The target is a NifU N-terminal domain-containing protein of the NIF system for FeS cluster assembly, from Alphaproteobacteria: MSELYHNRILELAAGIAHLGELQSPEGSALKVSRICGSTVQVSLNLDEAGEVVTQIAVDPKACALGQASTSILSANAIGATIGEIRSARDALSAMLKSGGPPPEGRFWELRHLEPVADYPPRHASTLLAFEAAVAAIEAALAARASV

The starting design is a minibinder of 85 residues: GEKELRERLKELLLNGEYDEFERIAKENPIIAYSVYLEVSFRMTRLFGKGKVSEESLLRFAFFRDKVQEIYQKKLKEIDEEEESN

The two are predicted to dock like this:
């Protein structure tokens, strides 16, 4: 029980960077989990090549675990490649659902959420921020392709 | 009305009156869970400012399991009613 809410998780939840919403973002997505009742909105801009996140804003309506996950995303997303964010989402999902190893690299702090693997009802809220980030990236790329 | 109910539920959570919150949540599960998540954001910010103890935040965080259970039960009931119609 206490493993789930160790001090680092509480600190992350309390200190979410880039709270809010970007004005006229290239990509934006709202993800809703009906099962866990949480939502996370992510808005972001990419660089000229469409490869690296240059700005991000996040708006979580989530429990402490979802807030911690959102904090890890927003604190580390600027400068990340779209591949790094997609890989982090996949690694987080594997760690929680399939016994995969903790994520490495830019989003290494996701390792602090490993105890959530033992609590399946909490997986959805823990994943939601990264799912929203991937969807926001896809929206930004789709908008570029239609121009 | 709903605004007054939400304010009542927020006060209960901030004061740590979880038994009373649960009683009301069983009658108003969707509103109650919405309020729980709103207060969760406030609690983590207050913890970061040193205005809520770690013990209080942990008790609040673990209470989520009960509130989520009540909420999910209501969602299941709604889904079964829609399938019957």
């Amino acid at each position: 029980m206490s493993e789930l809410y160790h001090n680092r998780i509480l600190e992350l939840a309390a200190g979410i960077a880039h709270l809010g919403e970007l004005q006229s973002p290239e990509g934006s997505a709202l993800k809703v989990s009906r099962i866990c009742g949480s939502t996370v909105q992510v808005s972001l801009n990419l660089d000229e090549a469409g490869e690296v996140v240059t700005q991000i804003a996040v708006d979580p309506k989530a429990c402490a675990l979802g807030q911690a996950s959102t904090s890890i995303l927003s604190a580390n997303a600027i400068g990340a490649t779209i591949g790094e964010i997609r890989s982090a989402r996949d690694a987080l999902s594997a760690m929680l659902k399939s016994g995969g190893p903790p994520p490495e690299g830019r989003f290494w702090e996701l390792r602090h959420l490993e105890p959530v693997a033992d609590y399946p009802p909490r997986h959805a809220s823990t994943l939601l921020a990264f799912e929203a980030a991937v969807a926001a990236i896809e929206a930004a790329l789709a908008a570029r392709a239609s121009v | 009305g709903e605004k007054e109910l939400r304010e009542r539920l927020k006060e209960l959570l901030l004061n740590g009156e979880y038994d009373e919150f649960e009683r009301i949540a069983k009658e108003n599960p969707i509103i109650a869970y919405s309020v729980y998540l709103e207060v969760s954001f406030r609690m983590t910010r207050l913890f970061g400012k040193g205005k809520v103890s770690e013990e209080s935040l942990l008790r609040f965080a673990f209470f989520r399991d009960k509130v989520q259970e009540i909420y999910q039960k209501k969602l299941k009931e709604i889904d079964e009613e829609e399938e019957s119609n």

The site combines helices and loops. Binder helix 3 lies against the target's Leu19, Ala62, Cys63 and Gln67, while helix 4 meets its Tyr5 and Arg122. Both reach the target's Leu10 and its stretch from Arg34 to Gly37.

Every structure and outcome here is computed, and none is measured. Each round makes one edit to the template, the best binder so far, which at first is the starting design.

Round 1 makes Phe41Ser in helix 3, and the modelled interaction gets weaker. Phenylalanine rests against target Leu19, which a small polar serine probably cannot cover, although the variant cannot be placed reliably on the target. Phe41 stays.

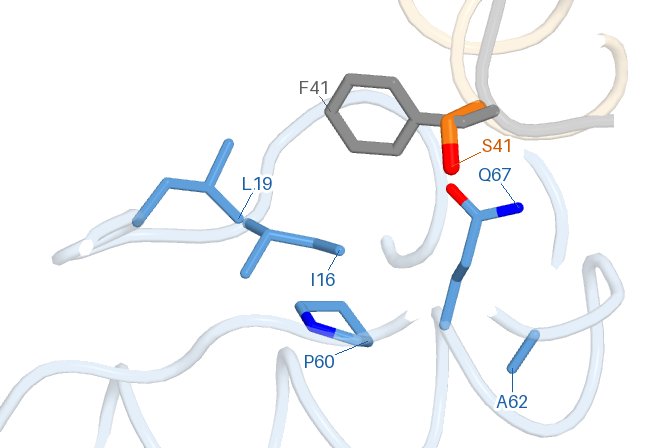
Phe41Ser is shown with the old side chain in gray, the new in orange, and target residues, including Leu19 and Gln67, in blue. Throughout, dashed lines are the polar contacts of just the one model drawn; the text follows the consensus of the predictions, so the two can differ.

In round 2, Leu57Arg in helix 4 gives a far poorer predicted binder. The leucine, which is kept, touches target Leu10. The arginine's placement is uncertain, but pressing a charge against that nonpolar side chain is a likely cost.

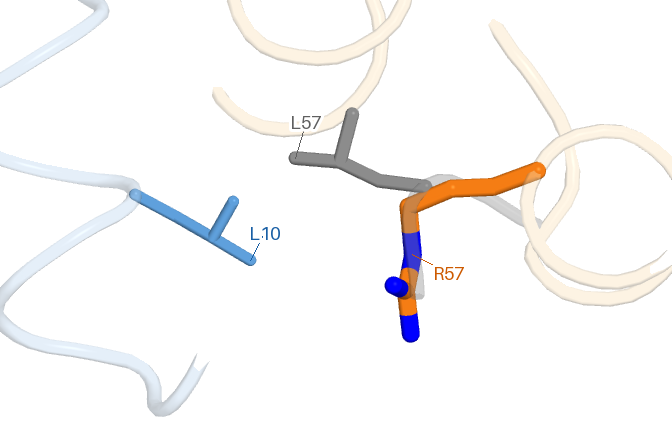
Leu57Arg is shown beside target Leu10.

Round 3 tries Phe41Tyr, and the predicted effect is negative, so the template stands. Tyrosine adds only a hydroxyl to the ring that meets target Leu19. That group may lack room or a polar partner, though no dependable model of the complex confirms this.

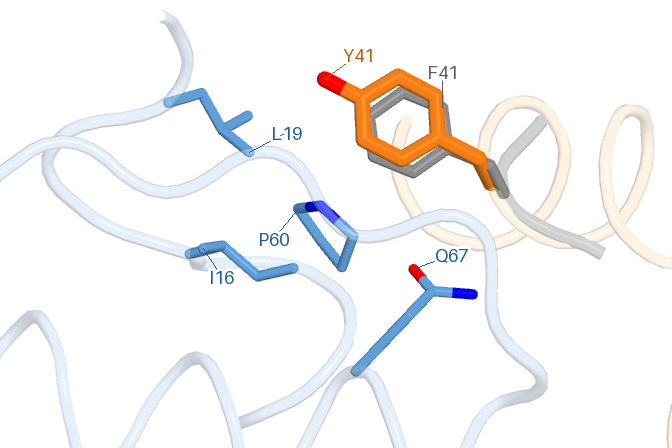
Phe41Tyr appears with target Ile16, Leu19, Pro60 and Gln67.

With Phe62Asp in helix 4, round 4 leaves the modelled interaction about the same. The ring lies against target Met1, Ser2 and Tyr5, which aspartate only grazes, so this packing seems to contribute little. The edit is not kept.

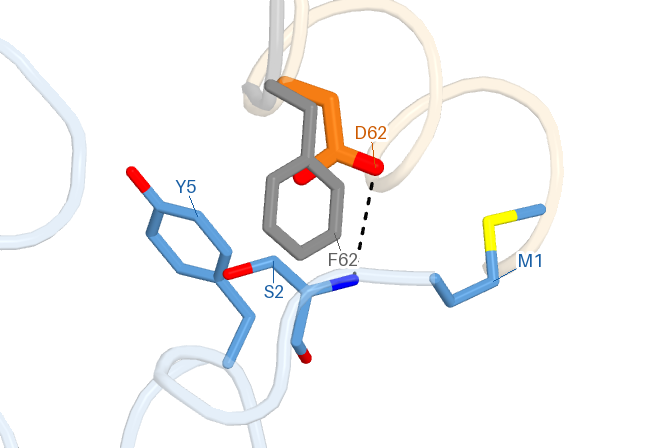
Phe62Asp is shown near target Met1, Ser2 and Tyr5.

Round 5 introduces Leu37Trp in helix 3, and the result is a poorer predicted binder. Leucine fits against target Gly37, Ala62 and Cys63. Tryptophan may be too bulky for so close an approach, although the variant's binding geometry is unresolved. Leu37 remains.

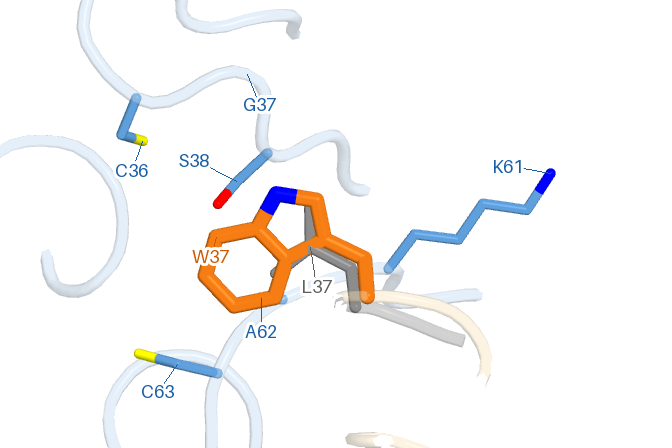
Leu37Trp appears with target residues including Gly37, Ala62 and Cys63.

In round 6, Leu57Met has an essentially neutral predicted effect and is set aside. Methionine contacts target Leu10 just as leucine does. Taken with the arginine result, this suggests that nonpolar character matters more here than exact shape.

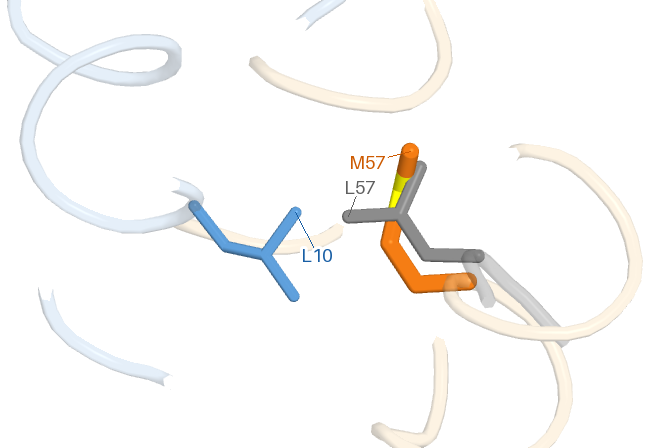
Leu57Met is shown beside target Leu10.

Round 7 makes Glu38Asp in helix 3, and the modelled interaction gets stronger. Glutamate has no lasting partner on the target, whereas aspartate forms a salt bridge with target Lys61, and binder Leu37 now touches that lysine too. The shorter side chain probably holds the same charge in a more useful place. Asp38 enters the template.

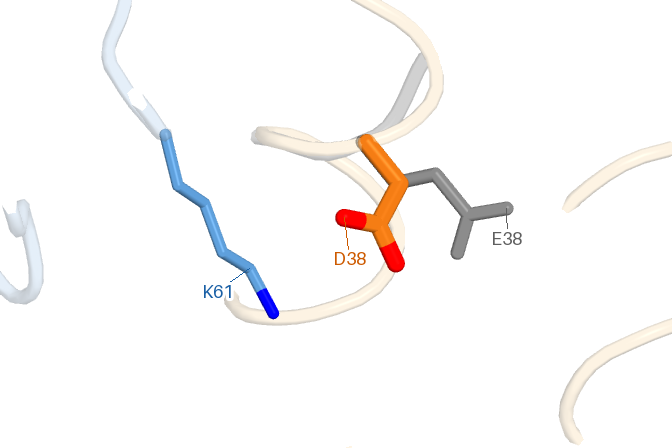
Glu38Asp is shown with target Lys61.

For Arg45His in helix 3, in round 8, the predicted effect is negative. Arginine hydrogen-bonds to the backbone of target Ala13 and Ala14 and leans on the latter, while histidine makes no persistent contact. Its shorter, stiffer side chain may suit this spot poorly. Arg45 is retained.

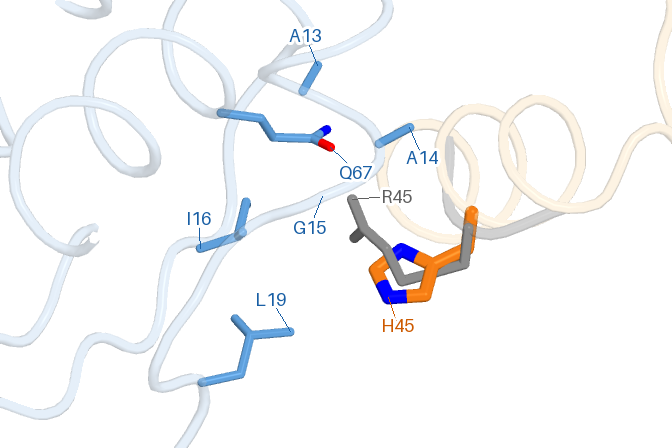
Arg45His appears with target residues including Ala13 and Ala14.

Round 9 brings Arg64Tyr in helix 4, and the variant is a far better predicted binder. Both side chains lie against target Cys63 and Arg122, but tyrosine does so without setting a positive charge beside that arginine. Binder Gln68 also gains a hydrogen bond to the backbone of target Ile35. Reduced repulsion and a better local fit may both contribute. Tyr64 is carried forward.

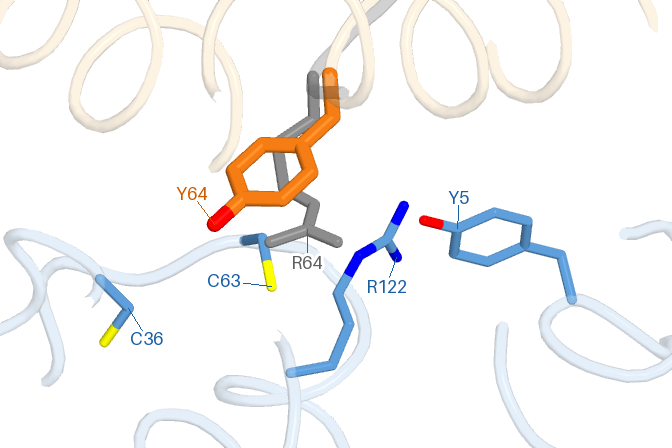
Arg64Tyr is shown with target Tyr5, Cys36, Cys63 and Arg122.

In round 10, Phe47Tyr in helix 3 makes little difference to predicted binding. Either ring contacts target Leu10, and an added contact between binder Phe62 and target Ser2 brings no evident benefit. The template keeps Phe47.

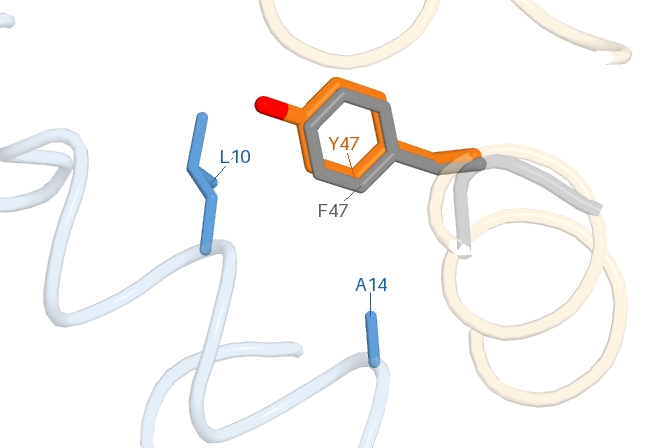
Phe47Tyr appears beside target Leu10 and Ala14.

Round 11 tests Arg42Ile in helix 3, and the predicted effect is positive. Neither residue touches the target consistently, so direct contacts do not explain the gain. Elsewhere, binder Ser40 gains a hydrogen bond to the backbone of target Ala62, binder Phe62 meets target Ser2, and binder Gln68 loses its bond to target Ile35. The helices may be settling differently. Ile42 joins the template.

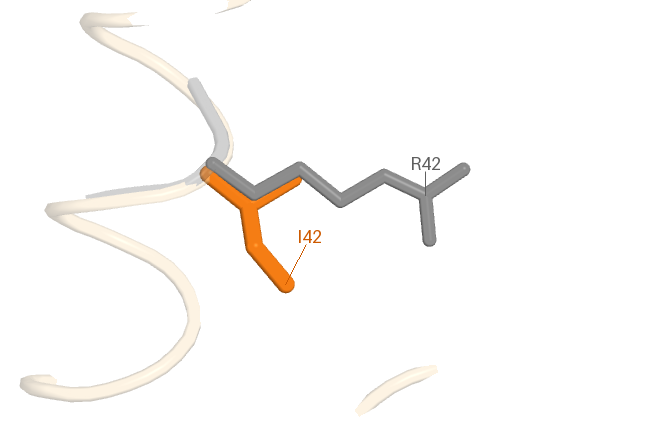
Arg42Ile is shown with no target residue near enough to draw.

Round 12 repeats Phe47Tyr on the new template, and the modelled interaction again holds about level. Phenylalanine now reaches target Leu10 and Ala14, and tyrosine only Leu10, so the alanine contact appears dispensable. The edit is left out.

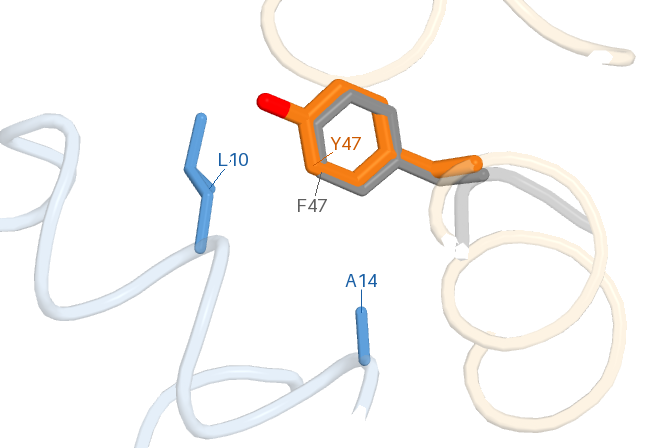
Phe47Tyr is shown with target Leu10 and Ala14.

With Arg45Pro in round 13, the modelled interaction gets much weaker. Arginine's hydrogen bonds to target Ala13, Ala14 and Gln67 vanish, and proline scarcely reaches Ala14. Binder Ser40 also loses bonds to target Ala62 and Gln67, and binder Phe47 leaves target Ala14. Proline lacks the amide hydrogen a helix needs, so distortion of helix 3 could explain these wider losses. Arg45 stays.

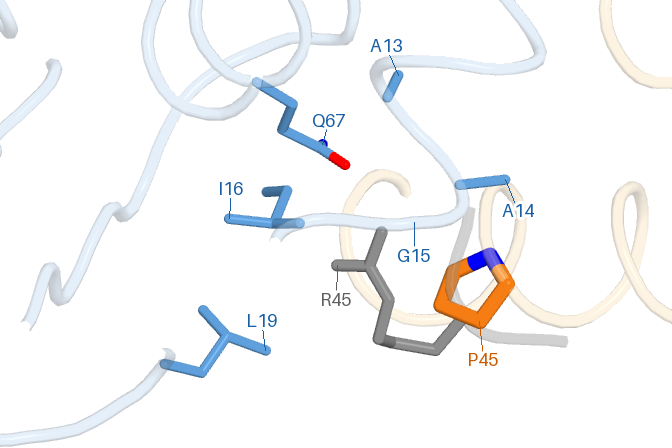
Arg45Pro appears with target residues including Ala13, Ala14 and Gln67.

Round 14 makes Phe41Thr, whose predicted effect is strongly negative. The contact with target Leu19 disappears, threonine merely brushes target Pro60 and Gln67, and binder Arg45 loses its hold on target Ala14. Together with serine and tyrosine, this points to a need for a large, wholly nonpolar side chain. The template is unchanged.

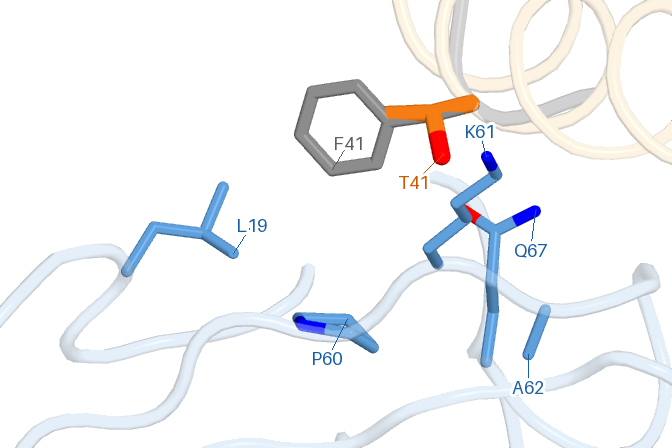
Phe41Thr is shown with target residues including Leu19, Pro60 and Gln67.

In round 15, Tyr33Asn in helix 3 yields a better predicted binder. Asparagine keeps the hydrogen bond to the backbone of target Cys36 but gives up the ring's packing against that residue and Gly37. Binder Tyr64 and Gln68 now bond to the same backbone, with Gln68 also resting against the cysteine. The smaller residue may let them approach, outweighing contacts that binder Arg45 loses at target Ala13 and Ala14. Asn33 is adopted.

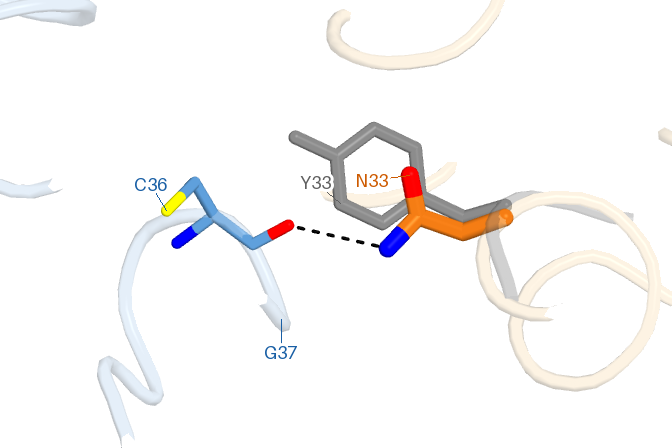
Tyr33Asn appears beside target Cys36 and Gly37.

Round 16 tries Leu58Gln in helix 4, with no clear change in predicted binding. Glutamine still touches target Leu10 and trades packing against target Tyr5 for a hydrogen bond to its backbone. Binder Glu54 and Ala61 gain bonds to target Asn7 and Tyr5, respectively. These may only repay the cost of taking polar groups out of water. Leu58 remains.

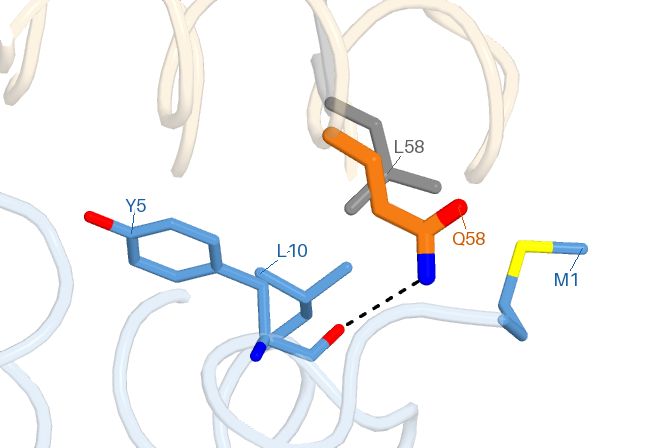
Leu58Gln is shown with target Met1, Tyr5 and Leu10.

Arg45Gln, in round 17, has a roughly neutral predicted effect and is not adopted. Arginine's remaining hydrogen bond to target Ala14 is lost, and glutamine hardly meets that residue or Ala13. The bond therefore seems unnecessary in this template. Glutamine may fare better than histidine or proline because it is flexible and comfortable in a helix.

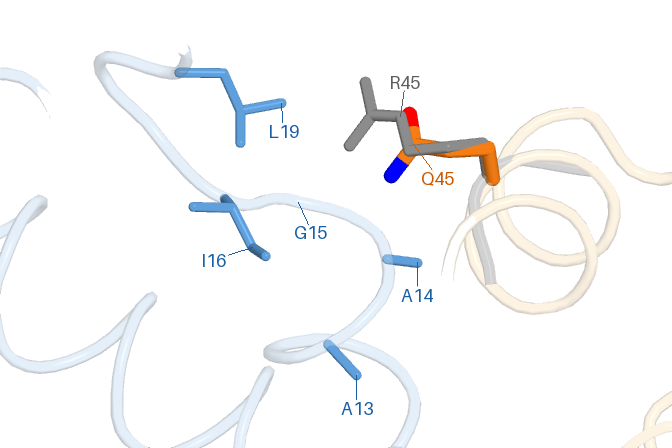
Arg45Gln appears with target residues including Ala13 and Ala14.

Round 18 makes Tyr64Lys, and the modelled interaction is about as strong as before. Lysine stays against target Arg122 but loses tyrosine's contacts with target Cys36 and Cys63, while binder Gln68 shifts its hydrogen bond from target Cys36 to Ile35. Because lysine restores a positive charge without evident cost, repulsion alone is unlikely to explain round 9. Arginine's shape, or the edits adopted since, may matter too. Tyr64 is kept.

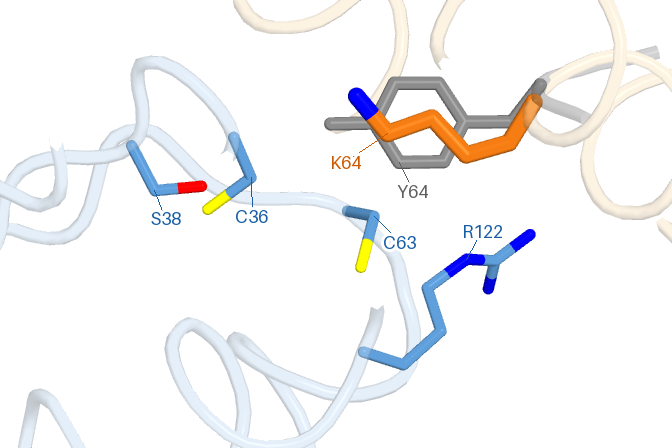
Tyr64Lys is shown with target Cys36, Ser38, Cys63 and Arg122.

The best design overall, a far better predicted binder than the start, carries Tyr33Asn + Glu38Asp + Arg42Ile + Arg64Tyr: GEKELRERLKELLLNGEYDEFERIAKENPIIANSVYLDVSFIMTRLFGKGKVSEESLLRFAFFYDKVQEIYQKKLKEIDEEEESN

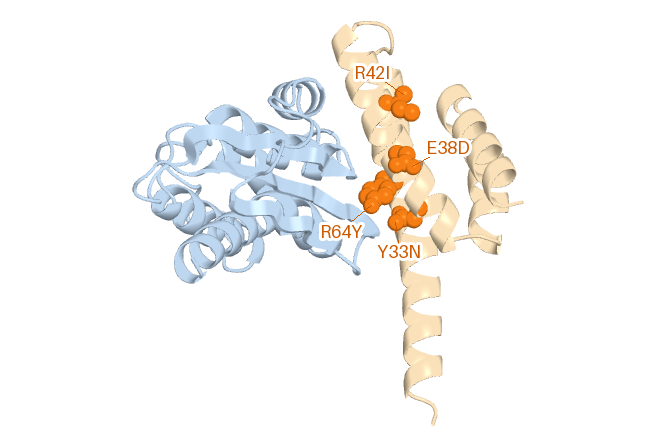
The whole final complex shows the target in pale blue, the binder in pale orange, and the side chains that differ from the start as orange spheres.

Against this target, the predictions favor a nonpolar set of binder anchors: phenylalanine at 41 for target Leu19, leucine or methionine at 57 for target Leu10, and leucine at 37 for target Ala62 and Cys63. Around them, they favor aspartate at 38 to pair with target Lys61, a compact asparagine at 33 by the backbone of target Cys36, and isoleucine over arginine at 42, away from direct contact. Beside target Arg122, tyrosine at 64 is preferred to arginine, though lysine is tolerated in the final design. Binder Ser40 and Thr44 bond to target Gln67, and binder Asp65 and Asp79 pair with target Arg122 and Arg34, but no edit tests their worth.

Binder positions 47, 58 and 62 tolerate the more polar replacements tried. The predictions argue against small or hydroxyl-bearing residues at 41, arginine at 57, tryptophan's bulk at 37, and histidine or especially proline at 45, where a flexible, helix-friendly side chain appears to serve best.